# Mutations in an antibody Fv designed against a bacterial DUF4325 domain-containing protein

Target sequence: MDIQLNKLIGDRCITAEQGQKLLAEIEPRLLAGENVTIDLTGIKTLLSLFLNNAIGPLFKHFDREQLDRLLSYANPSDSQRLTLDLILKNAEAYHRNPATKKAVDDTLARILEEMNI

Starting Fv, numbered sequentially along each chain: VH: EVQLQESGPSLVKPSQTLSLTCSVTGDSVTSRGWSWIRKFPGNKLEYMGYISRDGSTAYHPSLKSRISITRDTSKNQYYLQLNSVTTEDTATYYCASGNGDVWGAGTTVTVSS VL: DIVLTQSPATLSVTPGDSVSLSCRASQSYGIVIHWYQQKSHESPRLLIKYDDLRESGIPSRFSGSGSGTDFTLSINSVETEDFGMYFCQQAVNLPVTFGGGTKLEIK

Backbone model:
Amino acid sequence: MDIQLNKLIGDRCITAEQGQKLLAEIEPRLLAGENVTIDLTGIKTLLSLFLNNAIGPLFKHFDREQLDRLLSYANPSDSQRLTLDLILKNAEAYHRNPATKKAVDDTLARILEEMNI
Amino acid sequence: EVQLQESGPSLVKPSQTLSLTCSVTGDSVTSRGWSWIRKFPGNKLEYMGYISRDGSTAYHPSLKSRISITRDTSKNQYYLQLNSVTTEDTATYYCASGNGDVWGAGTTVTVSS
Amino acid sequence: DIVLTQSPATLSVTPGDSVSLSCRASQSYGIVIHWYQQKSHESPRLLIKYDDLRESGIPSRFSGSGSGTDFTLSINSVETEDFGMYFCQQAVNLPVTFGGGTKLEIK
């Protein structure tokens, strides 16, 4: 399954709502065991707020090894690859100890979202 | 059209508390987040802190022990309080929207004995 | 803290010249840059957000580019109203930080 992110979202991936839209497309397929590729061609902006809402919730159902097998990313810039790697690491760590990190991270995430919209 | 206007003293003595008001017109002070930003002599900008729509705050770590940002919804204003000022706090102080699309005109505050 | 280093500190040009202002970030992970202009006796004005998205009402001679750690504000054919200070900013990590600024001045 190939998703052209710029067609689904547009060339700037910024908001939590946009992230939730991508999650809605990919989560059912991943739960069914389908391989999904997110094509980043034409993406000019890829913020952590978007990615935290698109990818982070998948750790409710998958560990990192499972996601790496099922979910792949085509044509990321070097900067986008580094951002993806950081988001995946942080989301994995969050789900290992969610109670403490969730309270702090939710407040900071809301503040950063407001600053960037 | 949203507009922001700073008000407060232009001169504060060392060790005193600097208190500034930002009056918001054209929008509710609770409809978005708001910032305090200052420009030092020499044209250096420092992002001092932010108050979100829900009243949560985030402060620059170097100021956290002496800064407070609050608001008053009935007056449609938000405030800066900076305790224990020194001459290094001499700057032009701006209020601004959280995303930076609206700024006040700025108010210059000199800290001098 | 993410440090933004702007260069040059001062850029002296003649109207009609094309110029590039540099902003370098201390980290490359997930950084986007916003650009502000501040003319004498004015408050800062947002020019460019998310590296290259021009704000409404900003002339097309202003453009942003860059990725990773290296970001550029370009001004094609500088006009007399363009002289002043230019700042880059990141707001993806707390604390929010600004670059040290570049002063664009008439030669």

All structures and binding outcomes described here were computed rather than measured.

## Heavy-chain serine 56 to threonine and light-chain valine 32 to leucine

The first design changed heavy-chain Ser56, which grazed target Arg110 and Ile111, to threonine, and light-chain Val32, which rested against target Leu47, to leucine. Its predicted hold on the target was far weaker than that of the starting Fv, which remained the reference, the best design so far. No reliable pose emerged. Added bulk may have crowded the interface, but neither mutation could be singled out.

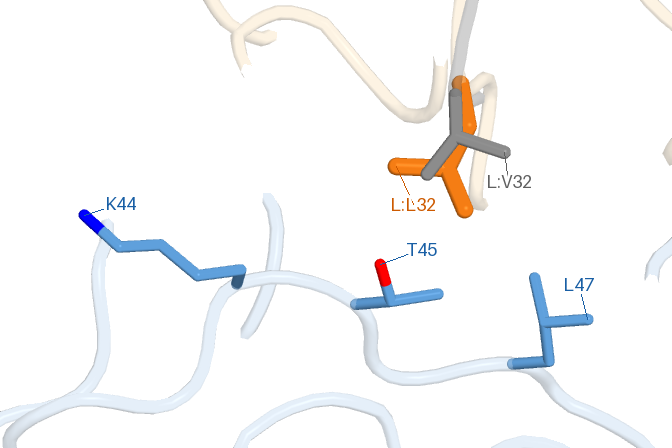
Light-chain valine 32 (gray) to leucine (orange), with target Lys44, Thr45 and Leu47 in blue. Each close-up shows one of several predicted models, with close polar atoms joined by dashes; the text follows the consensus of the predictions, so the two can differ.

## Light-chain leucine 53 to valine

Light-chain Leu53, which lay against target Arg12, became valine. This binder was expected to bind far less avidly than the reference, and it could not be placed with confidence. The shorter, β-branched valine may have covered the arginine's aliphatic stem poorly.

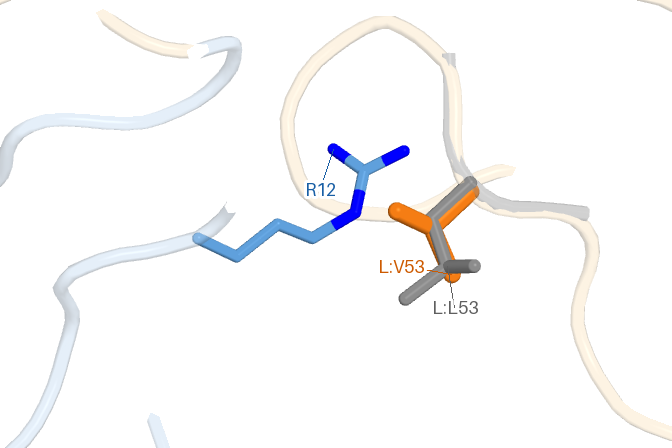
Light-chain leucine 53 to valine, overlaid on the earlier pose beside target Arg12.

## Light-chain tyrosine 29 to lysine

Lysine replaced light-chain Tyr29, which contacted Leu82 in a target helix. The modelled interaction was greatly weakened, leaving no dependable pose. A slender, charged lysine was probably a poor substitute for a broad ring against this nonpolar surface.

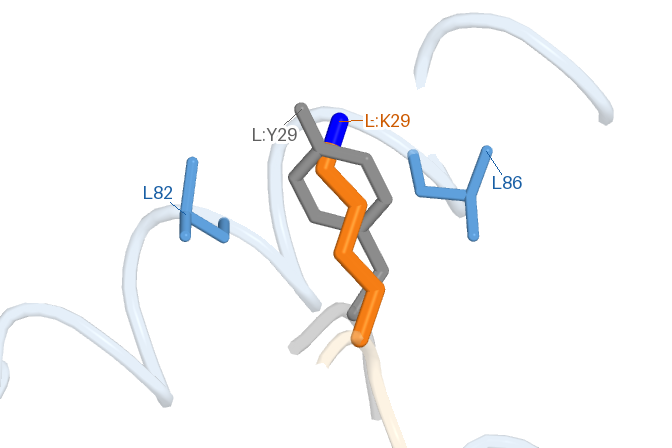
Light-chain tyrosine 29 to lysine, with target Leu82 and Leu86.

## Heavy-chain alanine 58 to valine and light-chain glutamate 55 to methionine

Heavy-chain Ala58, which touched target Ile111, became valine, while light-chain Glu55, which had no persistent target contact, became methionine. Carrying both, the binder was essentially unchanged in predicted binding, and neither mutation was kept. Val58 still met Ile111 and Met55 found no partner, which probably explained the tie.

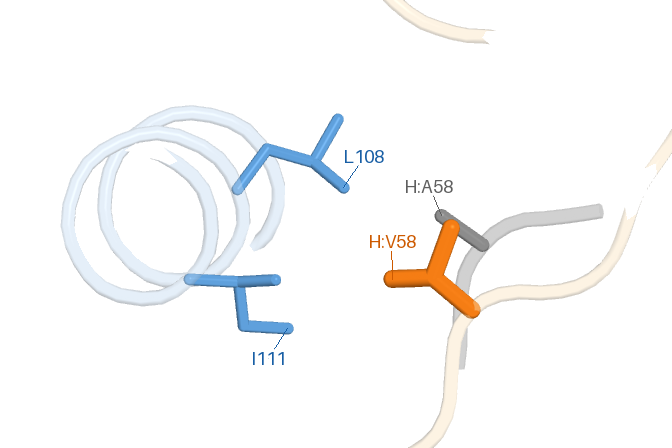
Heavy-chain alanine 58 to valine, with target Leu108 and Ile111.

## Heavy-chain serine 52 to phenylalanine and light-chain leucine 53 to aspartate

Phenylalanine replaced heavy-chain Ser52, which brushed target Ile111 and Glu114, and aspartate replaced light-chain Leu53 against target Arg12. Of the two designs, the better predicted binder was the reference, by a wide margin. The variant had no trustworthy pose. Crowding by the ring, lost leucine packing, or both could have been responsible.

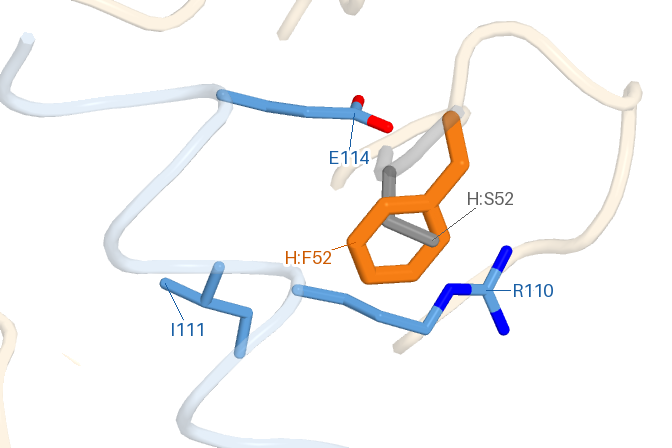
Heavy-chain serine 52 to phenylalanine, with target Arg110, Ile111 and Glu114.

## Heavy-chain arginine 53 to asparagine and light-chain tyrosine 29 to phenylalanine

Heavy-chain Arg53, which held target Glu114 through a salt bridge, packing and a backbone hydrogen bond, became asparagine. Light-chain Tyr29, against target Leu82, became phenylalanine. Where both mutations were made, predicted affinity fell sharply and the pose became uncertain. Neutral asparagine could not form the salt bridge, a plausible cause, although loss of the tyrosine hydroxyl may also have mattered.

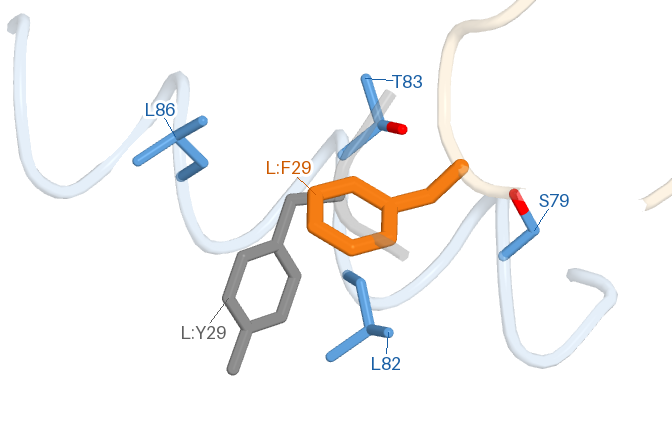
Light-chain tyrosine 29 to phenylalanine, with target Ser79, Leu82, Thr83 and Leu86.

## Heavy-chain aspartate 54 to asparagine

Heavy-chain Asp54, salt-bridged to target Arg110, became asparagine. The binder's computed hold on the target was about the same, and the reference stood. Asn54 lay against Arg110 without the charge pairing, and heavy-chain Ala58 lost contact with target Ile111. This salt bridge apparently contributed little that a neutral residue of similar shape could not supply.

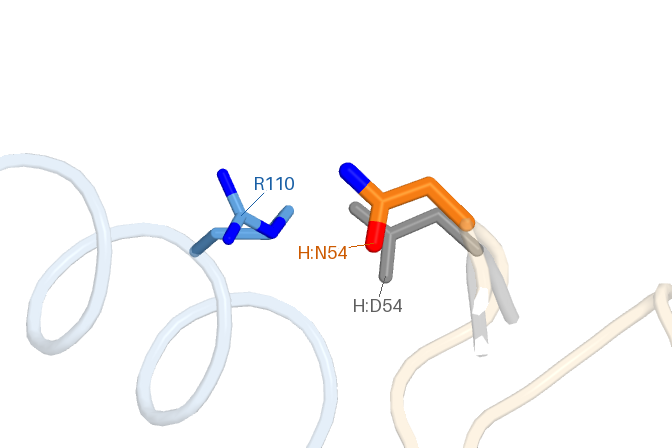
Heavy-chain aspartate 54 to asparagine, with target Arg110.

## Heavy-chain alanine 58 to valine and light-chain glycine 30 to aspartate

Heavy-chain Ala58, against target Ile111, again became valine, and light-chain Gly30, whose backbone hydrogen-bonded to target Thr83, became aspartate. This binder was expected to bind more avidly than the reference and took its place, carrying both mutations forward.

Asp30 settled against target Ser48 and hydrogen-bonded to its backbone and side chain, while Val58 stayed on Ile111. Light-chain Tyr50 gained a backbone hydrogen bond to target Arg12, and light-chain Val92 took over from Val32 on target Leu47. Because Val58 had brought no gain in its earlier pairing, the likelier contributor was Asp30, whose carboxylate suited the serine's hydrogen-bond donors, although it was not tested alone.

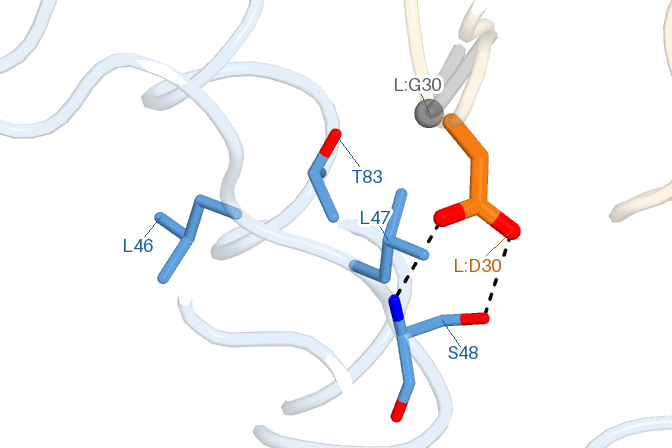
Light-chain glycine 30 to aspartate, with target Leu46, Leu47, Ser48 and Thr83.

## Light-chain tyrosine 29 to glutamate

Light-chain Tyr29, which now spanned target Leu82, Thr83 and Leu86, became glutamate. The predicted interaction was severely weakened, and no convincing pose was found. A carboxylate, costly to strip of water, was probably ill suited to this largely hydrophobic helix face.

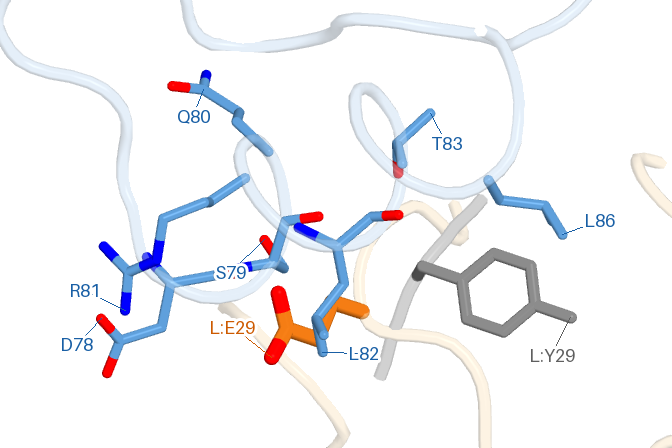
Light-chain tyrosine 29 to glutamate, overlaid on the earlier pose near target Leu82, Thr83 and Leu86.

## Heavy-chain serine 56 to glutamate and light-chain tyrosine 29 to glutamate

Glutamate replaced both heavy-chain Ser56, in marginal contact with target Arg110, and light-chain Tyr29, on target Leu82, Thr83 and Leu86. Carrying the pair, the binder was heavily impaired in modelled binding and lacked a reliable pose. Glu29 alone had caused a large loss, and any attraction between Glu56 and Arg110 seemingly failed to offset it.

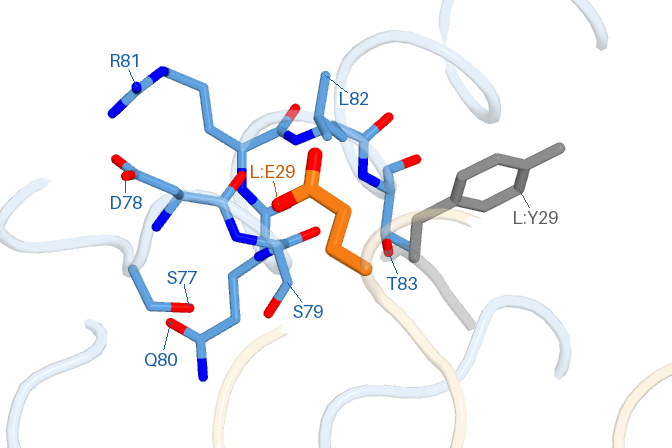
Light-chain tyrosine 29 to glutamate, overlaid on the earlier pose near target Ser79, Leu82 and Thr83.

## Light-chain serine 28 to aspartate and tyrosine 50 to proline

Light-chain Ser28, which skimmed target Ser79 and Leu82, became aspartate. Light-chain Tyr50, which contacted target Arg12 and Ile14 and hydrogen-bonded to Arg12 and the Asn116 backbone, became proline. Of the two designs, the reference was by far the better predicted binder.

Asp28 reached Leu82, but Pro50 touched only Asn116. Light-chain Asp30 traded its hydrogen bonds with target Ser48 for others with Leu46 and Ser79, and heavy-chain Arg53 lost its backbone bond to target Glu114. Removing the tyrosine seemed the likelier cause, though the mutations were not separated.

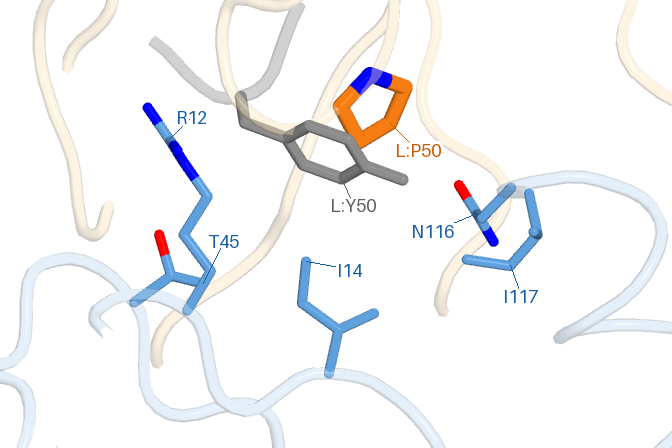
Light-chain tyrosine 50 to proline, with target Arg12, Ile14 and Asn116.

## Heavy-chain asparagine 99 to tryptophan

Heavy-chain Asn99, in CDR-H3, made only glancing contact with target Met115 and Ile117 and was changed to tryptophan. Where this mutation was made, predicted affinity climbed, and the design became the reference.

Trp99 pressed against Met115 and hydrogen-bonded to its backbone. Heavy-chain Val58 gained target Leu108, and light-chain Val32 regained target Leu47. Light-chain Tyr50 gave up its packing against target Arg12 and moved its hydrogen bond from the backbone of Asn116 to the side chain. The indole probably helped by offering both a broad nonpolar face and a hydrogen-bond donor at an underfilled site.

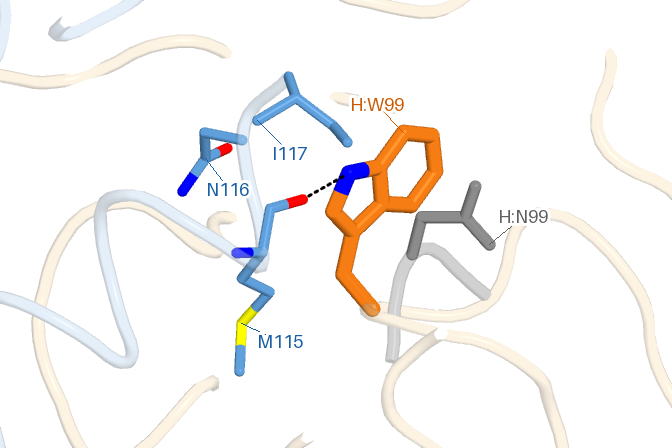
Heavy-chain asparagine 99 to tryptophan, with target Met115, Asn116 and Ile117.

## Light-chain leucine 53 to proline

Light-chain Leu53, still against target Arg12, became proline. The binder's predicted hold was far weaker. Pro53 made no lasting target contact. Light-chain Tyr50 leaned onto Arg12 but lost its hydrogen bond to target Asn116, and light-chain Val32 left target Leu47. Proline may have both removed a useful contact and distorted CDR-L2.

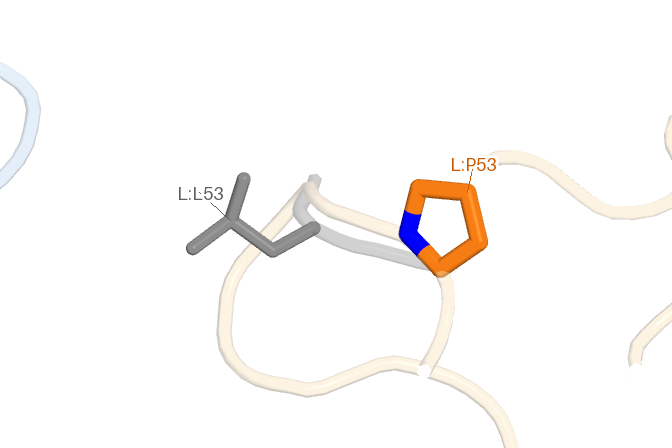
Light-chain leucine 53 to proline, with the earlier binder overlaid on the new pose and no target residue near enough to draw.

## Light-chain tyrosine 29 to arginine and leucine 53 to phenylalanine

Arginine replaced light-chain Tyr29, then touching target Leu86, and phenylalanine replaced light-chain Leu53 against target Arg12. This binder was expected to bind about as avidly as the reference, which was retained. Arg29 lay along target Thr83 and Leu86, while Phe53 only grazed Arg12. Arginine's length and flat guanidinium may have mimicked the ring better than lysine or glutamate had, and phenylalanine preserved nonpolar bulk. However, the reference had changed since those designs, and the two effects could have cancelled.

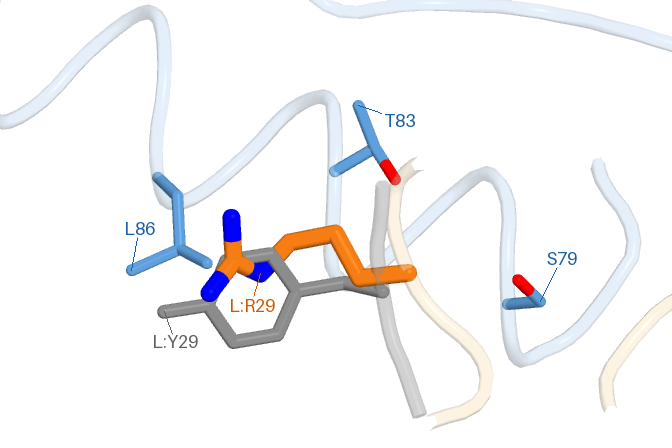
Light-chain tyrosine 29 to arginine, with target Ser79, Thr83 and Leu86.

## Heavy-chain tyrosine 50 to histidine

Heavy-chain Tyr50, which covered target Ile111 and Met115 and hydrogen-bonded to Glu114, became histidine. The computed interaction was greatly weakened. The pose shifted, and His50 contacted only Glu114. Heavy-chain Gly33 and Ser52 gained hydrogen bonds to that glutamate, but heavy-chain Arg53 lost its salt bridge and Val58 left target Leu108. The smaller, more polar ring apparently could not anchor the helix's hydrophobic face.

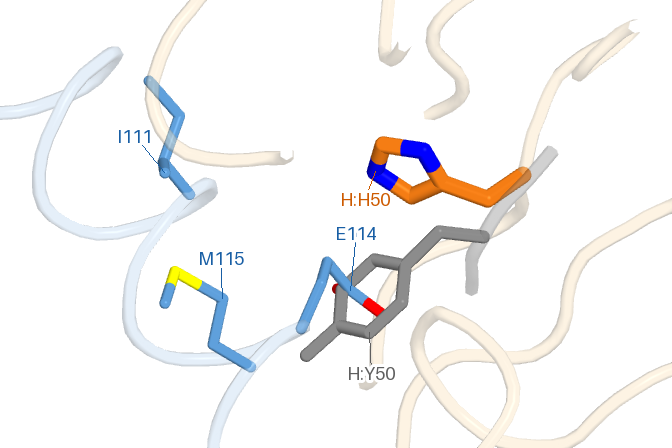
Heavy-chain tyrosine 50 to histidine, with target Ile111, Glu114 and Met115.

## Light-chain valine 92 to leucine

Light-chain Val92, in CDR-L3 against target Leu47, became leucine. Carrying this mutation, the binder was strongly impaired in predicted binding. Leu92 kept Leu47 and also reached target Asn116, whose hydrogen bond to light-chain Tyr50 disappeared, while light-chain Asp52 gained a salt bridge to target Lys44. Leucine may have crowded Asn116, but the contacts did not explain so large a loss.

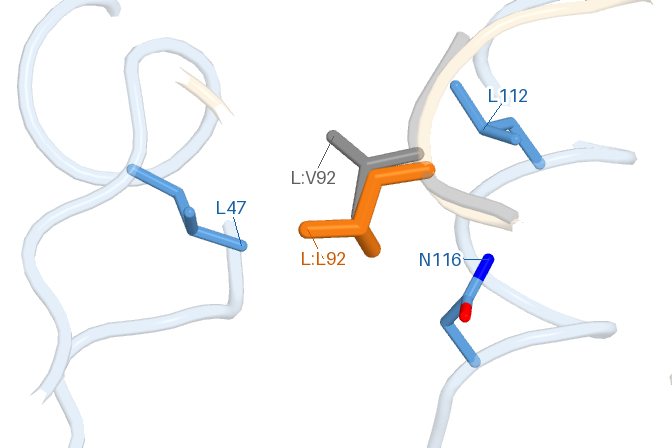
Light-chain valine 92 to leucine, with target Leu47, Leu112 and Asn116.

## Light-chain leucine 53 to glutamate

Glutamate replaced light-chain Leu53 against target Arg12. Of the two designs, the better predicted binder was the reference, by a clear but not large margin. Glu53 formed a salt bridge with Arg12, which apparently did not repay the loss of leucine's nonpolar bulk.

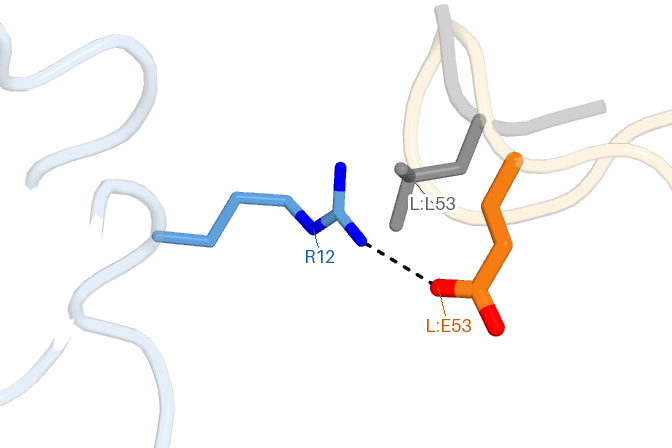
Light-chain leucine 53 to glutamate, with target Arg12.

## The resulting design and the target's preferences

The best design combined heavy-chain alanine 58 to valine, heavy-chain asparagine 99 to tryptophan and light-chain glycine 30 to aspartate. It was predicted to bind far better than the starting Fv, with moderate confidence in the modelled interface.

Final sequence: VH: EVQLQESGPSLVKPSQTLSLTCSVTGDSVTSRGWSWIRKFPGNKLEYMGYISRDGSTVYHPSLKSRISITRDTSKNQYYLQLNSVTTEDTATYYCASGWGDVWGAGTTVTVSS VL: DIVLTQSPATLSVTPGDSVSLSCRASQSYDIVIHWYQQKSHESPRLLIKYDDLRESGIPSRFSGSGSGTDFTLSINSVETEDFGMYFCQQAVNLPVTFGGGTKLEIK

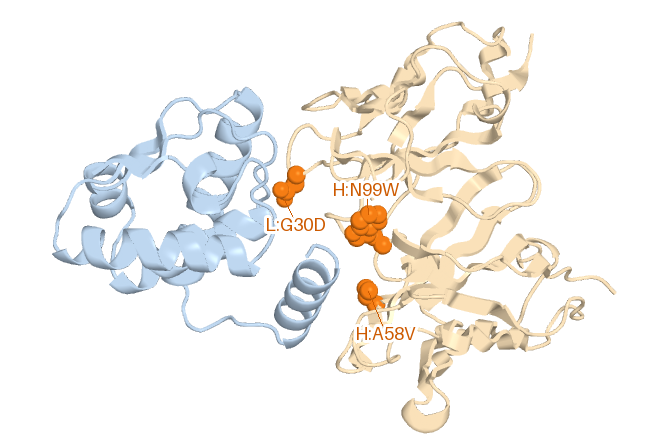
The final complex, with the target pale blue, the binder pale orange and the mutated side chains as orange spheres.

The predictions favored nonpolar coverage of the target's C-terminal helix. Heavy-chain Tyr50, Val58 and Trp99 and light-chain Leu94 and Val96 covered target Leu108, Ile111, Leu112 and Met115, with large aromatics capable of hydrogen bonding preferred at heavy-chain positions 50 and 99. Heavy-chain Arg53 paired with target Glu114, whereas the charge at heavy-chain position 54 appeared dispensable.

Elsewhere on the light chain, they favored aspartate at position 30 for target Ser48, tyrosine at 50 for target Ile14 and Asn116, and compact valines at 32 and 92 for target Leu47. Light-chain position 29 suited tyrosine or possibly arginine, and position 53 a sizeable nonpolar residue beside the salt bridge from Asp52 to target Arg12. The predictions argued against lysine or glutamate at light-chain 29, valine, proline or acidic residues at light-chain 53, leucine at light-chain 92, and histidine at heavy-chain 50.